What a minibinder needs to bind GDP-mannose pyrophosphatase

We started with a 69-residue minibinder whose three helices and short tail lay against a GDP-mannose pyrophosphatase from Bdellovibrionota. Every structure here was computed, and every verdict on binding came from a prediction of the interface, not a measurement.

Target sequence: MTLPKIVSTEPLFSGPAFDIHRETVEFDENRRFERDILKHPGAVVIVPMIADQRFIMLRQYRHALREFILEFPAGTLEPNEDPLVCAKRELIEETGYAASEWKDLGTLYPAPGFCNEIQYCYLASNLSPAHANKDEDEIIESLELSRDEIEAYIKNNQLRDAKSIALLLRLDIYQGAR

Starting binder: MKLTREELVKKLEELDKEYQKARALFEAGKEEPKQAFKMKRIRKKMRKLLEGNPASKKTRKKYGGLVKY

Here is the predicted structure of the unmutated complex.
């Protein structure tokens, strides 16, 4: 299967967190369409398993929703940053734990209809405290939850974050799910 | 904050040099918690400088991905 060609690109917006480009796409010699694409640097998502079937999650403010949501720790890649290195750094920064065991849980496409973000996902195990003070002005609360508690939040629609739900399934599949 | 654009760029460049040293140590596996928290502190300082002072589009673009607006 041959990919359509991008025959021109027009920057529409350039911001600190992302860019928006208008791309003209040619499917074949006679069909062209325009697509407005949000260009994102990529992200990591970490499933921090502090004990068997026990996980660290965050309650984090997401301004686009104007809501505090429950989700696994995640962070945006820095320029030229390896995803695993990013995941190790973000885990320490957001939870105060380091991990000595890491397993690749694959990638996710969070919004492929308009955004090229790729989320690189990992299971982090064998956690140990990193012993640093959290900043007082952070609007992030960490929670230790059992698998059963997380599933209850899914059932009662209190966990609605797509990557977090998807990674519970990935975890089961990749660990040979019982 | 009343930094000129030149003064702002100079302070950001100094912070970026410190940041890159910490990141290199982190990537080498040396003192990872210490370096991760140092990187976090430096990004916070850079963000506050960008929020408190006029900056060119070029400057905001150069540091925006790092400070995670």
């Amino acid at each position: 299967m041959t990919l359509p060609k991008i025959v021109s690109t027009e920057p529409l917006f350039s911001g600190p967190a992302f860019d928006i480009h208008r791309e003209t796409v040619e499917f074949d010699e006679n069909r062209r369409f325009e697509r407005d694409i949000l260009k994102h640097p990529g992200a990591v998502v970490i499933v921090p398993m502090i004990a068997d079937q026990r996980f660290i999650m965050l309650r984090q403010y997401r301004h686009a929703l104007r809501e505090f949501i429950l989700e696994f720790p995640a962070g945006t890649l820095e320029p030229n940053e390896d995803p695993l290195v990013c995941a190790k750094r973000e885990l320490i920064e957001e939870t105060g734990y380091a991990a000595s065991e890491w397993k690749d849980l694959g990638t996710l496409y969070p919004a492929p209809g308009f955004c090229n973000e790729i989320q690189y996902c990992y299971l982090a195990s064998n956690l140990s405290p990193a012993h640093a003070n959290k900043d007082e002005d952070e609007i992030i609360e960490s929670l230790e939850l059992s698998r059963d508690e997380i599933e209850a939040y899914i059932k009662n629609n209190q966990l609605r974050d797509a990557k977090s739900i998807a990674l519970l399934l990935r975890l089961d599949i990749y660990q040979g799910a019982r | 904050m009343k930094l000129t654009r030149e003064e702002l760029v100079k302070k950001l460049e100094e912070l970026d040099k410190e940041y890159q040293k910490a990141r290199a140590l982190f990537e080498a596996g040396k003192e990872e918690p210490k370096q991760a928290f140092k990187m976090k502190r430096i990004r916070k300082k850079m963000r506050k400088l960008l929020e408190g002072n006029p900056a060119s589009k070029k400057t905001r673009k150069k540091y925006g991905g790092l400070v995670k607006y």

The binder's first two helices rested on the target helix bearing V85, R89, I92 and E93, and on nearby acidic loops. Its third helix reached the target's S14, P16 and D19. Every substitution was made in the binder, on the best design so far, our baseline.

Design 1. We began with R23→H/K44→R. R23, in helix 1, had a salt bridge to target E78, and K44, in helix 2, had one to target D137. The pair yielded a tighter predicted binder and became the baseline. H23 hydrogen-bonded to target E81, while R44 only grazed D137. The tail's K68 also gained salt bridges to target E93 and E94, so the benefit may have been partly indirect.

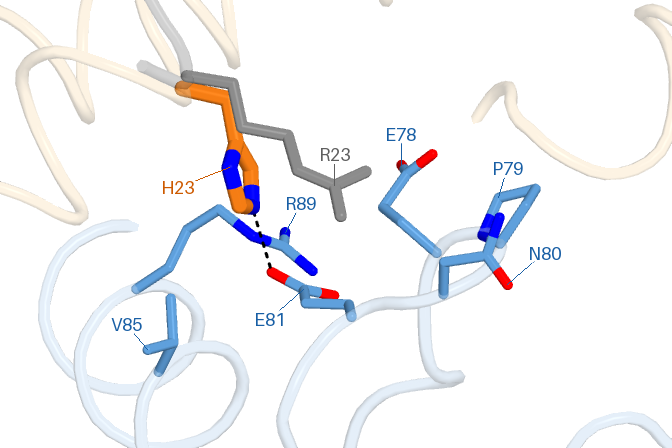
R23→H near target E78 and E81, with the old side chain gray, the new one orange and the target's residues blue. Here and below, any dashes link polar atoms that lie close in one sampled model; the text follows the consensus of the predictions, so the two can differ.

Design 2. Next came P33→W/M39→D/K61→L. In helix 2, P33 touched target A130 and M39 touched target R89; in helix 3, K61 paired with target D19. The complex was predicted to form far less readily. No reliable pose emerged, so we could only suspect the added bulk or lost charge pair.

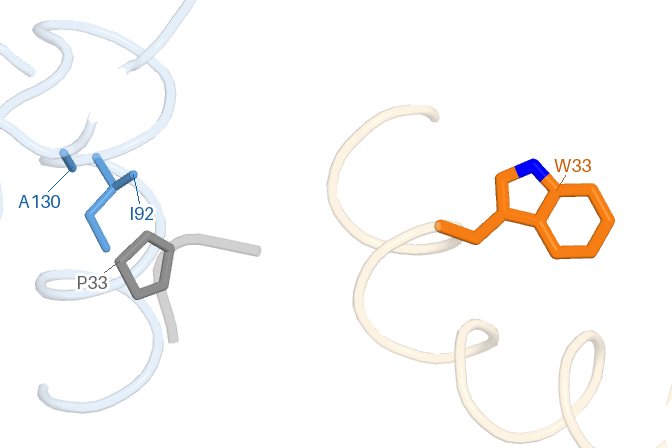
P33→W laid onto the earlier pose, beside target I92 and A130.

Design 3. In Y19→A/E27→R/R44→Q, helix 1 gave up a tyrosine hydrogen-bonded to target E78 and a glutamate touching target V85; R44 had skimmed target D137. The model expected binding to fall sharply. It could not place the binder with confidence, though stripping away the tyrosine's ring and hydroxyl was one plausible cost.

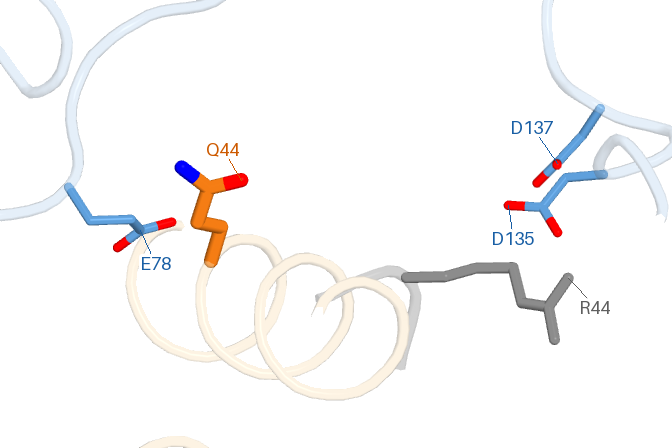
R44→Q laid onto the earlier pose, with target D135 and D137.

Design 4. Y19→L/H23→R/F26→L changed helix 1's contacts with target E78, E81 and the patch of V85, K88, R89 and I92, respectively. This gave a much looser predicted binder, without a dependable pose. Arginine had been accommodated at 23 initially, so suspicion fell more on the two lost aromatic rings.

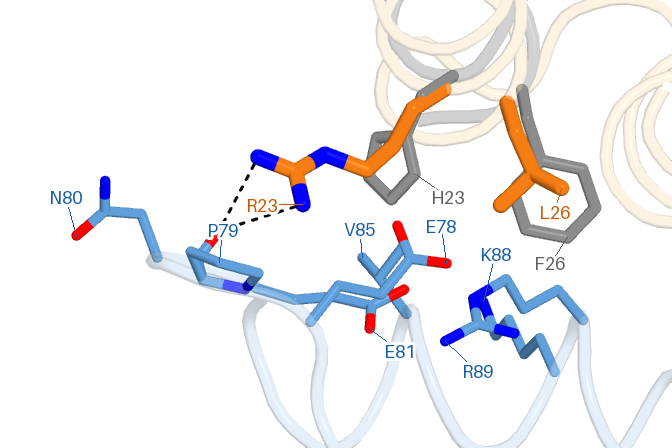
H23→R/F26→L, with target E78, E81, V85, K88 and R89.

Design 5. G65→W/L66→V altered helix 3, where G65 made a backbone hydrogen bond to target P16 and L66 touched target P79. The modelled complex formed more readily, and we carried both forward. W65 lay against target E78 and P79, while V66 had no lasting contact. The broad indole probably covered this loop more effectively, although the substitutions were not tested separately.

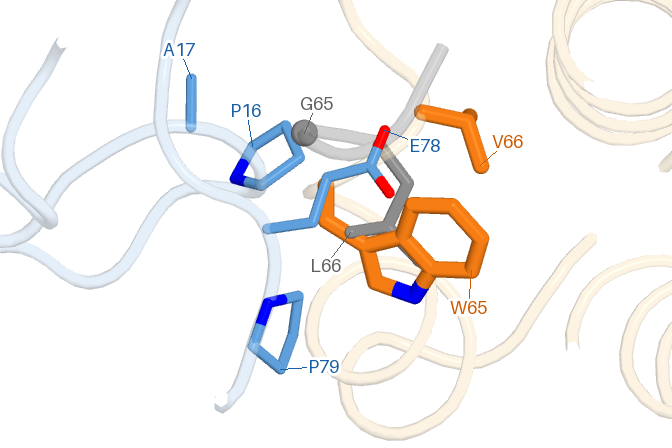
G65→W/L66→V near target P16, E78 and P79.

Design 6. F37→M/R41→K/R43→K all sat in helix 2. F37 touched target I92, A130 to A132 and D137; R41 paired with target E136 and D137, and R43 with target E78 and E93. The model expected binding to rise, making this the baseline. M37 kept only target H131, K41 disengaged and K43 preserved the salt bridges. The binder's K40 gained one to target E138, but the contacts did not clearly explain the improvement.

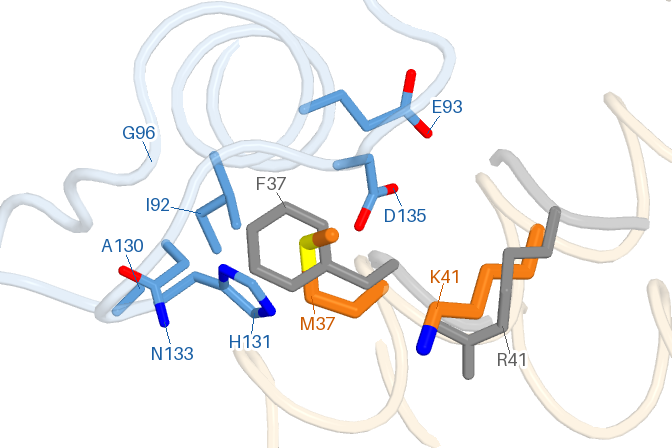
F37→M/R41→K, with target I92, A130, H131 and D135.

Design 7. With F26→I/K61→E, we replaced the ring lying on target V85, K88 and R89, and the lysine paired with target D19. The result was a far weaker predicted binder. I26 scarcely reached its patch, and E61 hydrogen-bonded to target S14 with no salt bridge. Thinner packing and an acid near D19 could both have hurt.

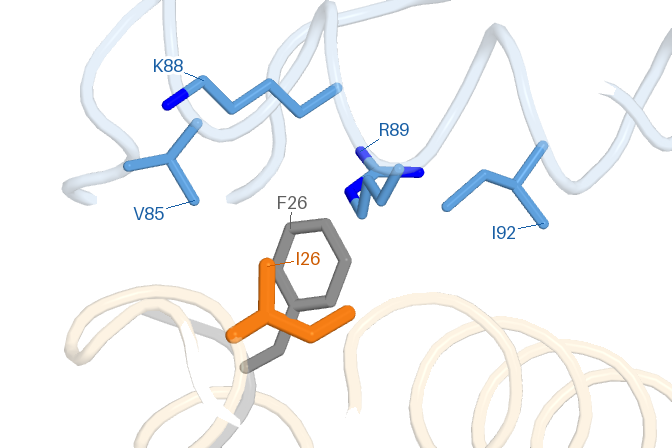
F26→I facing target V85, K88, R89 and I92.

Design 8. P33→W/K43→Y exchanged the proline on target A130 and the lysine bridging target E78 and E93. Predicted complex formation dropped steeply, and no trustworthy pose remained. Tyrosine could not supply the positive charge, and tryptophan may have crowded position 33.

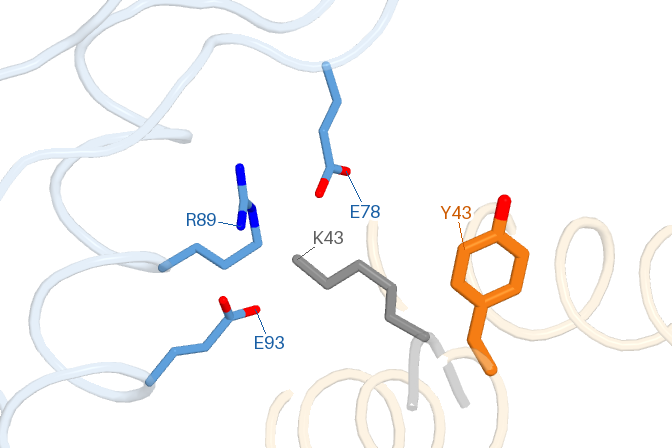
K43→Y laid onto the earlier pose, among target E78, R89 and E93.

Design 9. Then came H23→E/M37→L, at the hydrogen bond to target E81 and the contact with target H131. The model expected binding to fall a long way. L37 still touched H131, but E23 sat near target E78 and E81, making repulsion between acids the likelier cause.

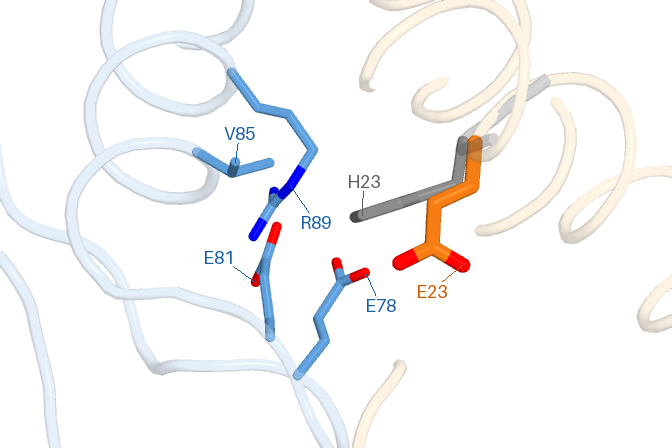
H23→E near target E78 and E81.

Design 10. M37→S/Y69→M changed the methionine on target H131 and the terminal tyrosine on target A17. Predicted binding was about equal to the baseline's, and we kept the baseline. S37 merely brushed target N133, while M69 touched target A17, H40, P41 and T76 and retained the backbone hydrogen bond to target R62. Either both positions were tolerant, or a gain offset a loss.

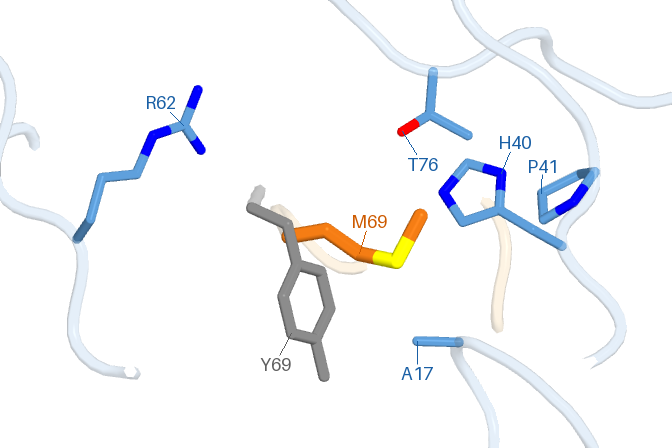
Y69→M among target A17, H40, P41, R62 and T76.

Design 11. In F26→M/A36→G/K41→I, F26 had covered target V85, K88 and R89, A36 had met target I92 from helix 2, and K41 had no steady partner. The complex was predicted to form less readily. M26 lost K88, G36 hardly reached I92 and I41 stayed unengaged. Reduced packing was a likely reason, and glycine may also have loosened the helix.

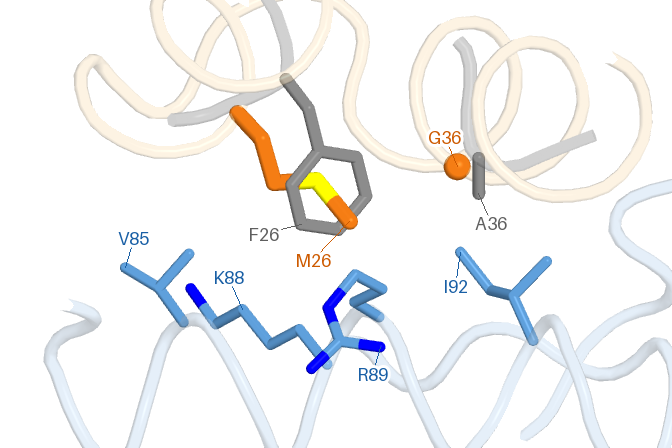
F26→M/A36→G against target V85, K88, R89 and I92.

Design 12. R44→Q/G64→L replaced an arginine by now salt-bridged to target D137 and a helix 3 glycine just touching target P16. Expected binding fell markedly. Q44 barely met D137; L64 rested on P16, but the binder's K61 lost its hydrogen bond to the target's G15 backbone. The missing charge or a nudged helix might have been responsible.

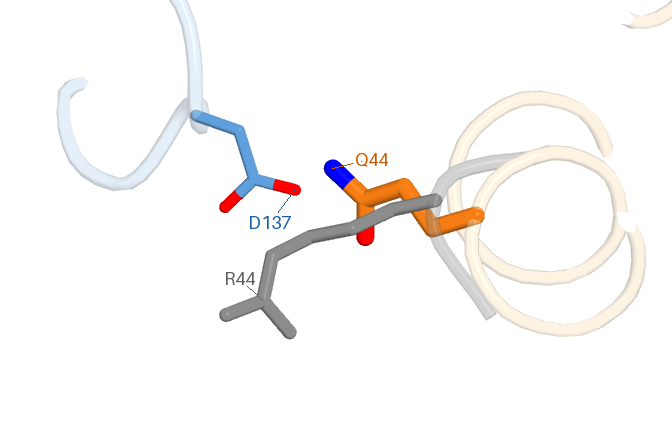
R44→Q beside target D137.

Design 13. M39→F/Y69→F put phenylalanines where the binder had touched target R89 and A17. This yielded a much looser predicted binder. F39 still met R89, and F69 spread over target A17, F18, H40 and T76 but lost the backbone bond to target R62. That loss, or a rigid ring at 39, may have outweighed the extra packing.

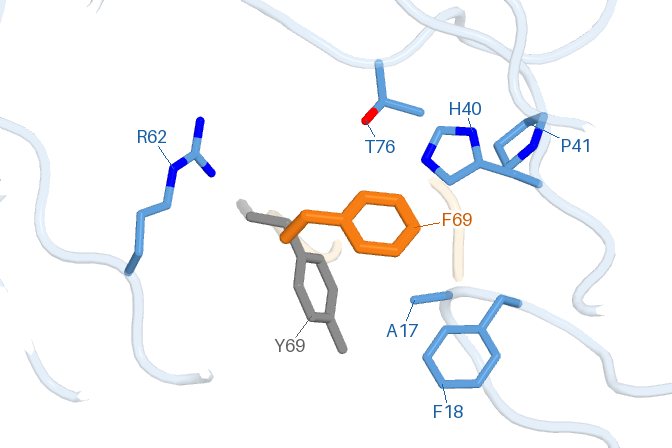
Y69→F with target A17, F18, H40, R62 and T76.

Design 14. H23→W/F26→Y/W65→K altered the contacts with target E81, the patch around target V85, and target E78 and P79, respectively. The modelled complex formed far less readily. With no convincing pose, we could not separate crowding along helix 1 from loss of the indole at 65.

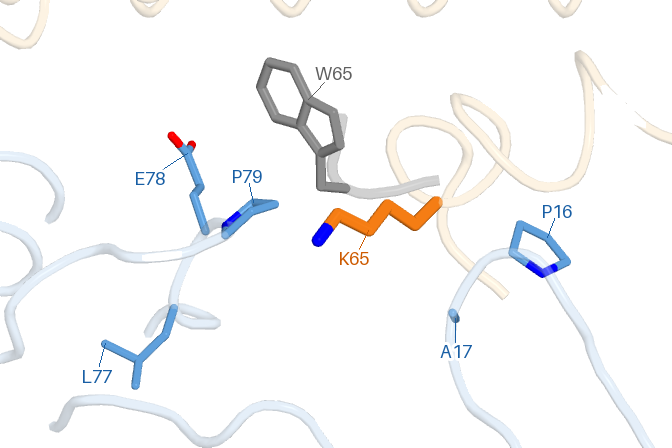
W65→K laid onto the earlier pose, near target E78 and P79.

Design 15. K43→V/K68→R changed the lysines paired with target E78 and E93, and with target E94. The model expected binding to drop substantially. V43 had no stable contact, while R68 paired with target E90 but lay near the positive target R89. Lost attraction and added repulsion probably contributed.

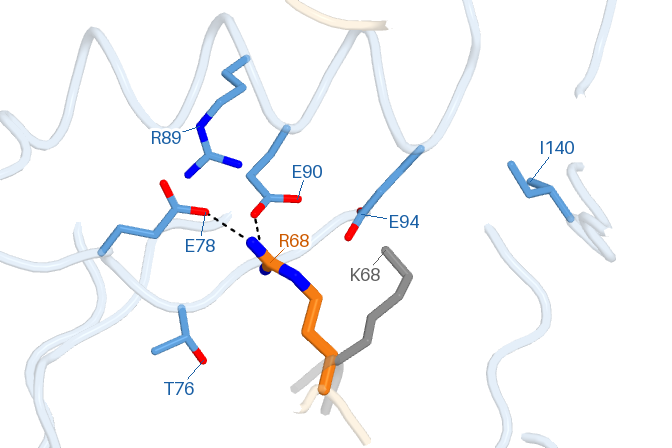
K68→R among target R89, E90 and E94.

Design 6 was the best overall, with a confidently modelled interface and far better predicted binding than the start. It carried R23→H/F37→M/R41→K/R43→K/K44→R/G65→W/L66→V.

Final binder: MKLTREELVKKLEELDKEYQKAHALFEAGKEEPKQAMKMKKIKRKMRKLLEGNPASKKTRKKYGWVVKY

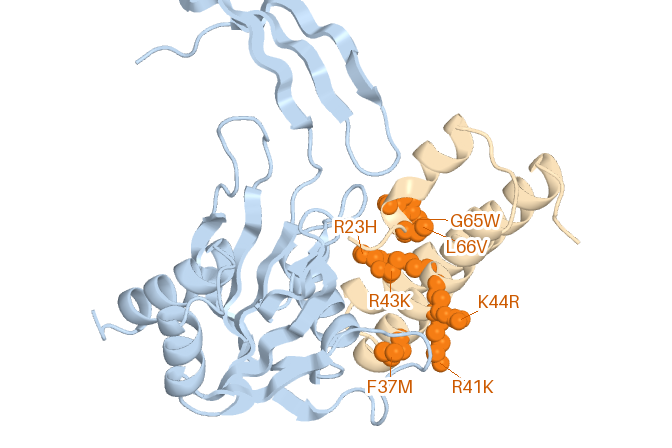
The final complex, with the target pale blue, the binder pale orange and side chains that differ from the start as orange spheres.

So what did this target want? Substitutions always came in groups, so each preference was an inference. The predictions favored positive binder side chains facing the target's acids: lysine at 40 and 43 around E93, arginine at 44 by D137, and lysines at 61 and 68 by D19 and E94. They favored Y19 and H23 as hydrogen-bond partners for target E78 and E81, W65 over target P79, and F26 on the patch around target V85, backed by the binder's A36 and M39. Binder position 37 seemed more forgiving, as did 69 provided its backbone bond survived. The predictions argued against acids at 23 or 61, removing the charge at 43 or 44, tryptophan at 33 and replacing the phenylalanine at 26.